# A helical minibinder against a bacterial transpeptidase domain

A lone cysteine sits in a loop among the histidines, tyrosines and arginines of this binding site. The target is a D-transpeptidase catalytic domain from Verrucomicrobiota, and its partner is an 88-residue minibinder.

Target: MKRLVQISFHAATLLLFGACASPKPEALEYNVKALRPRDPGAVRVKVSLSSQTVYVMEGERLLMVAATCVGLPEKPTPRGQFRIQGKIAEKRSNSYGFFVNGGGIMPGEAAHPKDGRFVGYPMPYWCEFAPGYGFHAGYVHPVPRTHGCLRLHQTVAPKFFALVKEGTPVSIAQDQPEDAALGSGVARPTDYRDPDPPAAFMISQRVFVQPTGPLLNDM

Starting design: MELTEAQKKLLLSIVREVVENEDPAKMNPAQRRLYEKMKAAADDEEAAGRLFKGVYKNMFEGQEAEDESGLDEEEKDAAKMILMRYLI

Here is the predicted structure of the unmutated complex.
Amino acid sequence: MKRLVQISFHAATLLLFGACASPKPEALEYNVKALRPRDPGAVRVKVSLSSQTVYVMEGERLLMVAATCVGLPEKPTPRGQFRIQGKIAEKRSNSYGFFVNGGGIMPGEAAHPKDGRFVGYPMPYWCEFAPGYGFHAGYVHPVPRTHGCLRLHQTVAPKFFALVKEGTPVSIAQDQPEDAALGSGVARPTDYRDPDPPAAFMISQRVFVQPTGPLLNDM
Amino acid sequence: MELTEAQKKLLLSIVREVVENEDPAKMNPAQRRLYEKMKAAADDEEAAGRLFKGVYKNMFEGQEAEDESGLDEEEKDAAKMILMRYLI
Repeated sequence: MKRLVQISFHAATLLLFGACASPKPEALEYNVKALRPRDPGAVRVKVSLSSQTVYVMEGERLLMVAATCVGLPEKPTPRGQFRIQGKIAEKRSNSYGFFVNGGGIMPGEAAHPKDGRFVGYPMPYWCEFAPGYGFHAGYVHPVPRTHGCLRLHQTVAPKFFALVKEGTPVSIAQDQPEDAALGSGVARPTDYRDPDPPAAFMISQRVFVQPTGPLLNDM
Repeated sequence: MELTEAQKKLLLSIVREVVENEDPAKMNPAQRRLYEKMKAAADDEEAAGRLFKGVYKNMFEGQEAEDESGLDEEEKDAAKMILMRYLI
């Protein structure tokens, strides 16, 4: 019996399969069911900061429950009662992003301009609930990480965008009554484990990918 | 131009998450060089702070700070990308 031979065989096999652009064609896609409201004017949003969870309700009917990423303790997501003030599907930051010129694409901030044109960091499916605060697509970390905005997974943000309209109430609290009954089984995405995409993708229109299938389900 | 204790803790936590969760085989060369420096700083709050202080102060506080990082310009760009991804 040769333990060295077994270890070498298994390691070589794993390395060979790992080195060939590993096929993950059916890797788990984070995707959350969202139901069409019967009365779009009755839709309301509840956010639990402690569970980092968003509930979209129509009366007692749950339309969608999804993971979010909330503000840092030092830069908290505001608590209270709000309403959706406006929506922008292809939002870009006015403050942070990239400078683009013939020499390349350089990350930076608008307040300290570099050579080239400024292209803001993408914040897809922006739904504003207070000045400077909104929901948008972005990486959904398992711990608070934002400067106060509420990030949604890229597959969830377009559904949320479709569910809400200007005037939709938004309740943000440390805890929500829904946490125990509706929040206790909410799956969380792993998108936060991916490295940054190329800067060329980030400045392009492709970052605002449109969904290819139905967003909201009947019943 | 010093980082607060909360800022150092935040930067260390970001360094640890990148080191623990991201796959270096998917990184470009500058991202990989930065990753190796983050790996070396992953258990040292002061080292993580020194690595990111200049980029953090410049981007999120509009301040120039002493560059104690030892990062080249491409590595600084990669560091800015990390901070934007985590904090925006």

All structures and effects described here are computed, and none has been confirmed by experiment. Each mutation changes the binder and is judged against the working design, the best one so far, which is initially the starting sequence.

## M84H

M84H has a strongly negative predicted effect. In the binder's fourth helix, M84 lies against the target's Y96, F98, P107 and Y121. The histidine design has no reliable modelled pose, but a rigid, polar ring plausibly suits this hydrophobic patch less well than flexible methionine.

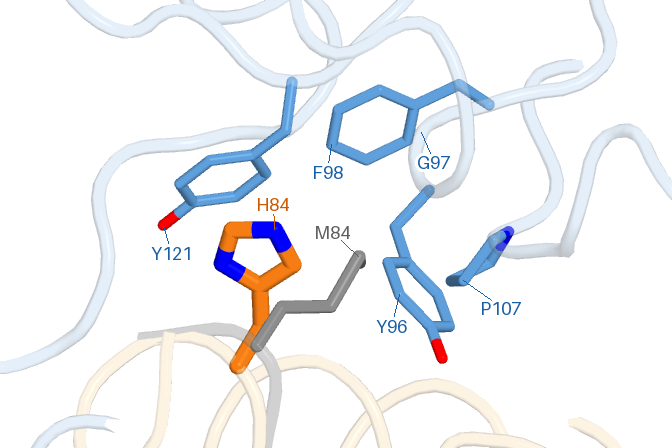
M84H beside target Y96, F98, P107 and Y121, with the old side chain gray, the new one orange and target residues blue. Only one of the repeated predictions is pictured each time, with dashes for its possible hydrogen bonds; some don't hold up in repeat predictions, and the text doesn't count them.

## I88W

The predicted effect of I88W is strongly negative. The binder's C-terminal I88 nestles among target Y96, Y121 and M123, with backbone hydrogen bonds to H136 and R151. Tryptophan loses M123 and H136, while binder M84 parts from Y96 and F98, and N21 from R193. The bulky indole probably disturbs how the helix sits.

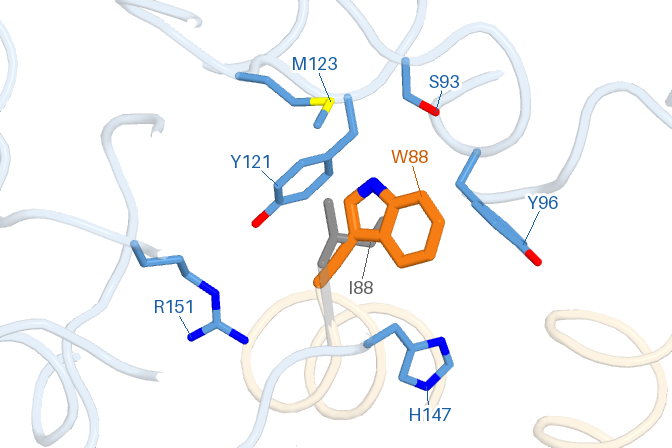
I88W with target Y96, Y121, M123, H147 and R151.

## I88L

With I88L, the predicted effect is neutral, and isoleucine stays. Leucine retains target Y96, Y121 and the H136 hydrogen bond, but gives up M123 and R151. A branched hydrocarbon of the same size appears to be an adequate substitute.

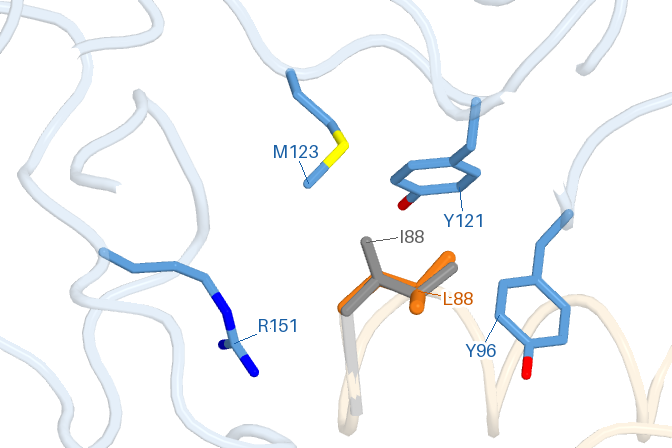
I88L among target Y96, Y121, M123 and R151.

## L87K

For L87K, the predicted effect is markedly negative. Binder L87, at the end of helix 4, touches target H147 and forms a backbone-to-backbone hydrogen bond with it. Lysine touches H147 and Y96 but lacks that bond. The binder's first helix also loses its contacts with target E74, L72 and R145 through A6, L10 and S13. New interactions elsewhere, including a salt bridge from binder K26 to target D194, apparently cannot compensate.

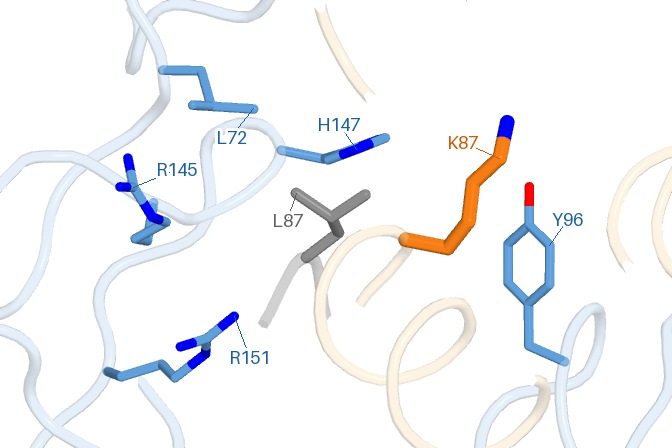
L87K near target L72, Y96, R145 and H147.

## M81Y

M81Y gives a positive predicted effect and enters the working design. In helix 4, methionine contacts target F98, P107 and D196. Tyrosine keeps the first two, reaches Y121 and M202, and hydrogen-bonds to the backbone of P197. A ring tipped with a hydroxyl seems well matched to a hydrophobic recess with a polar edge. Binder K80 also gains a salt bridge to target E109, although binder E22 now lies near the like-charged D196.

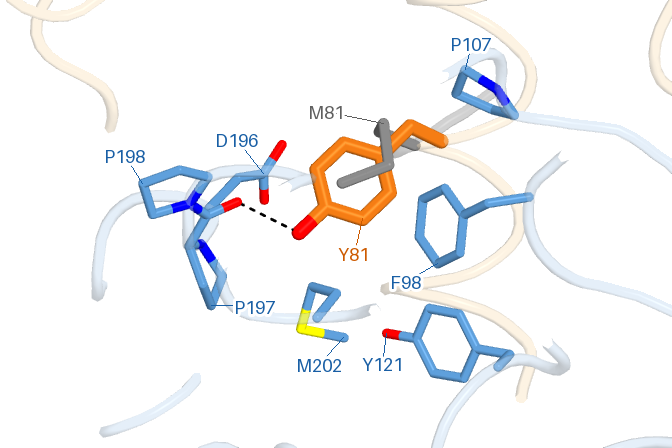
M81Y with target F98, P107, Y121, P197 and M202.

## D77E

Although chemically conservative, D77E has a large negative predicted effect. In the working design, D77 of helix 4 rests against target P107 and forms a salt bridge with K114. Glutamate preserves the charge, so its extra length may be the difficulty, but no dependable pose emerges to test that idea.

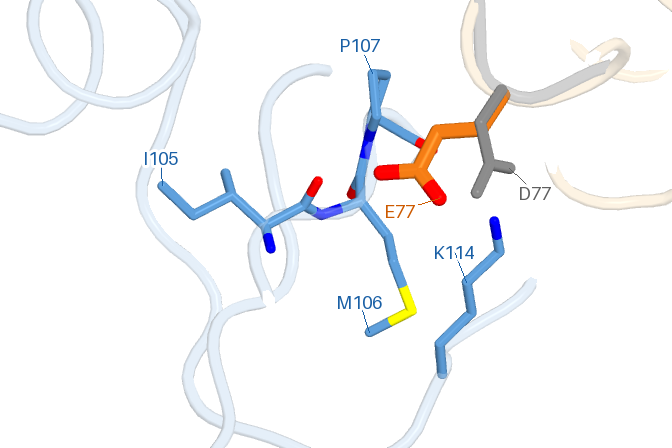
D77E laid onto the earlier design's pose, near target M106, P107 and K114.

## E17R

The charge reversal E17R is strongly negative in its predicted effect. E17, in the binder's first helix, forms a salt bridge with target R145. Arginine would replace that attraction with repulsion, a likely explanation, though the model cannot place this design with confidence.

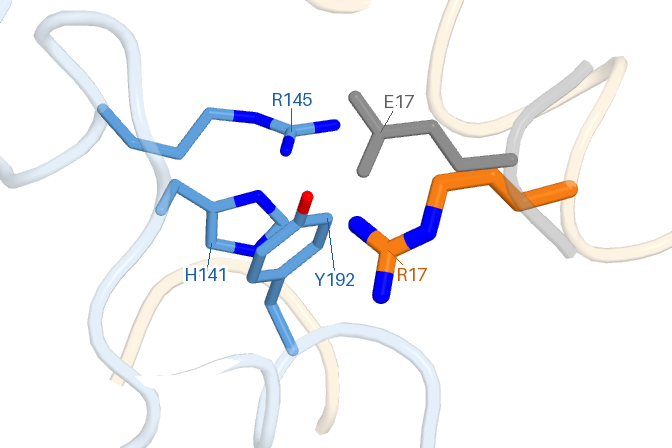
E17R beside target H141, R145 and Y192.

## I88M

A large negative effect is predicted for I88M. Methionine keeps the terminal contacts with target Y96, Y121 and M123 and the backbone bonds to H136 and R151. Only binder Y81's contact with target M202 disappears, which hardly explains so large a change. An unbranched chain may fit less snugly than isoleucine or leucine.

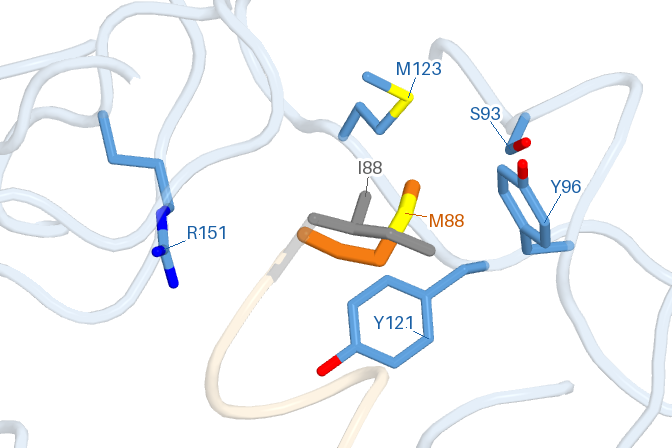
I88M among target Y96, Y121, M123 and R151.

## L87F

L87F has a strongly positive predicted effect and joins M81Y in the working design. Unlike lysine, phenylalanine preserves both the contact and the backbone bond with target H147, and it extends to L72. The larger nonpolar surface probably fills this space better than leucine does. Binder M59 also comes against target Y96, G108 and E109, while the Y81 contact with M202 and the I88 bond to R151 lapse.

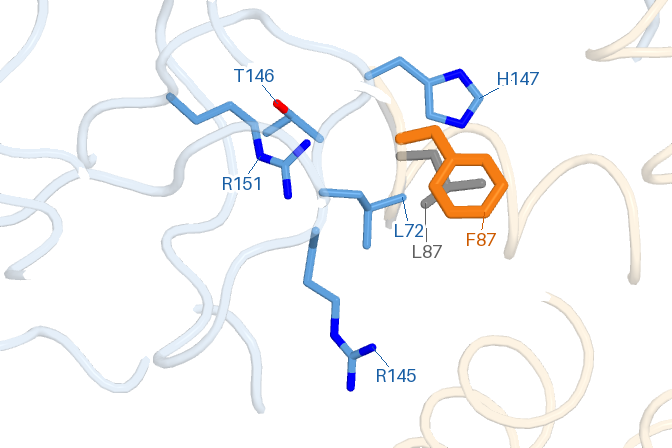
L87F with target L72, R145, T146 and H147.

## N21D

N21D leaves the prediction essentially unchanged and is set aside. This residue of the first helix touches target R193 as either asparagine or aspartate. The added negative charge forms no salt bridge, which may be why it brings no benefit.

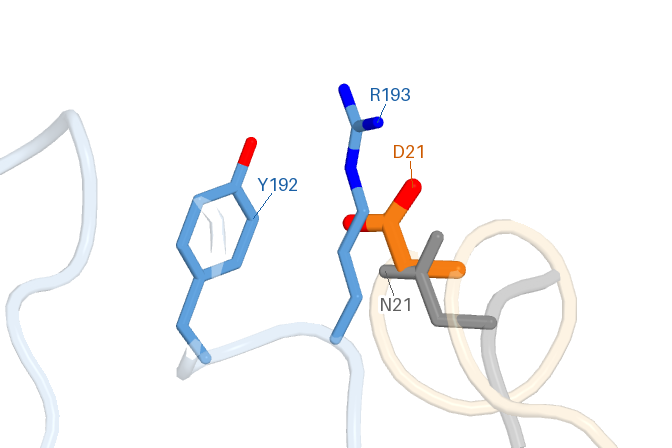
N21D beside target Y192 and R193.

## I88D

For I88D, the predicted effect is sharply negative. Isoleucine occupies the pocket of target Y96, Y121 and M123, with its backbone bonded to H136. The aspartate design yields no trustworthy pose. Burying a short, charged side chain in these largely nonpolar surroundings would presumably be costly.

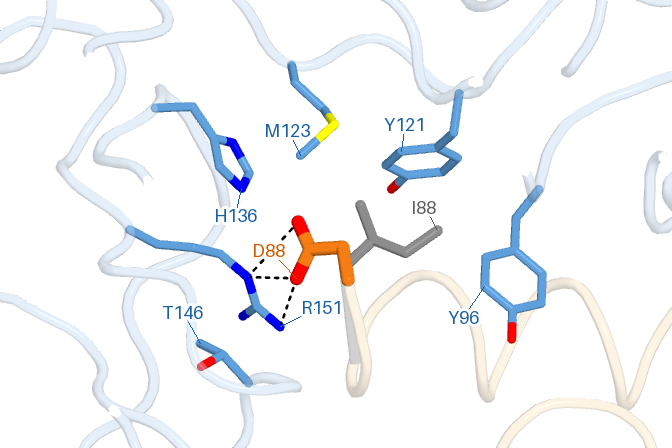
I88D with target Y96, Y121, M123, H136 and R151.

## Y86D

The predicted effect of Y86D is neutral, so tyrosine remains. In helix 4, Y86 leans on target H141 and R145, and its backbone bonds to R151. Aspartate loses H141 but keeps the others and adds a salt bridge to R145, which binder L10 now touches too. Charge pairing appears to offset the lost aromatic surface.

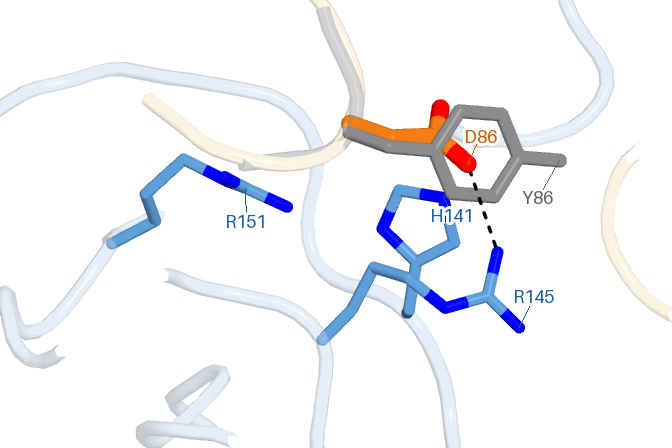
Y86D near target H141, R145 and R151.

## E22Q

With E22Q the predicted effect is positive, and the mutation is carried forward. In the loop after the binder's first helix, E22 only grazes target D196. Glutamine hydrogen-bonds to the backbone of D194, and shedding a negative charge near these aspartates probably helps as well. Binder E17 gains contact with target Y192, binder R85 bonds to that residue's backbone, and Y81 regains M202.

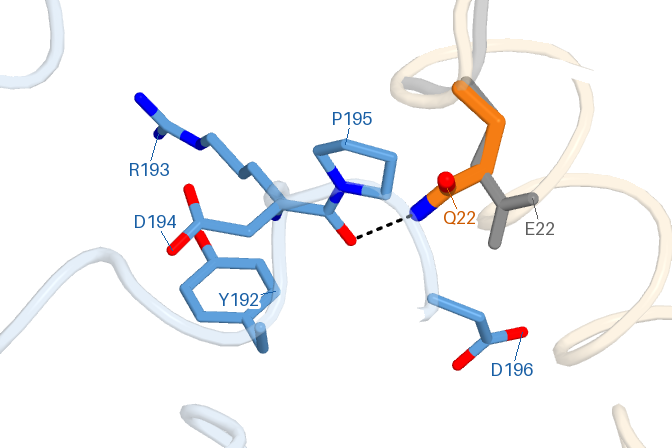
E22Q alongside target Y192, R193, D194, P195 and D196.

## N21A

N21A has a negligible predicted effect and is not retained. Alanine still touches target R193 and adds Y192. Binder S13 gains a backbone hydrogen bond to target R145, while K80 loses its salt bridge to E109. Together with N21D, this suggests that the asparagine amide is dispensable.

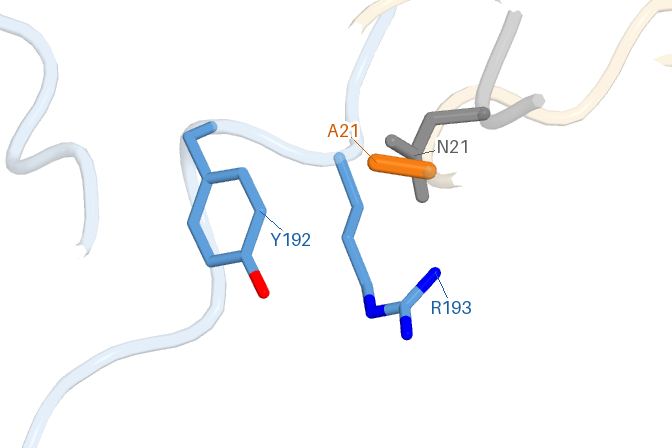
N21A beside target Y192 and R193.

## I88W with Y81, F87 and Q22

In this background, I88W again has a strongly negative predicted effect. Tryptophan now keeps target Y96, Y121, M123 and the H136 bond, and adds H147. However, it loses the R151 bond that isoleucine makes here, while binder E17 leaves target Y192 and M59 leaves G108. Excess bulk remains the likely cause.

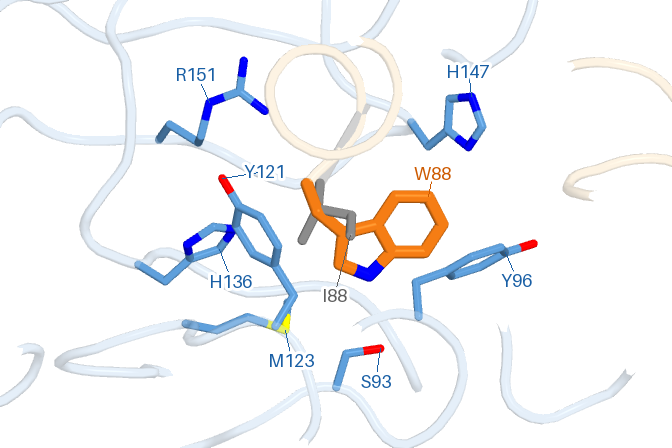
I88W among target Y96, Y121, M123, H136, H147 and R151.

## The resulting design

The best design overall is M81Y+L87F+E22Q. Its predicted effect relative to the start is strongly positive, and its interface is modelled with confidence.

Final design: MELTEAQKKLLLSIVREVVENQDPAKMNPAQRRLYEKMKAAADDEEAAGRLFKGVYKNMFEGQEAEDESGLDEEEKDAAKYILMRYFI

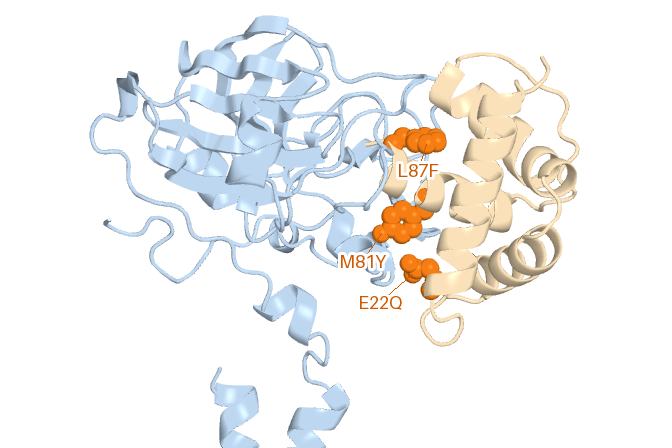
The whole final complex, with the target pale blue, the binder pale orange and side chains that differ from the start as orange spheres.

## What this target wants

The predictions favor a binder anchored by its fourth helix and C-terminus. They prefer tyrosine at 81, reaching target Y121 and the P197 backbone, methionine over histidine at 84, and phenylalanine at 87, between target L72 and H147. Position 88 calls for a compact, branched hydrophobe, either isoleucine or leucine.

Around this core, the predictions favor E17 opposite target R145, the short D77 opposite K114, and neutral glutamine at 22 beside D194 and D196. Binder R85 also pairs with target D196, though it was never varied. Positions 21 and 86 tolerate the substitutions tried.

The predictions argue against positive charge at 17 or 87, a longer acid at 77, and tryptophan, methionine or aspartate at 88. Preserving charge or hydrophobicity alone appears insufficient on this surface, where length and branching also seem to matter.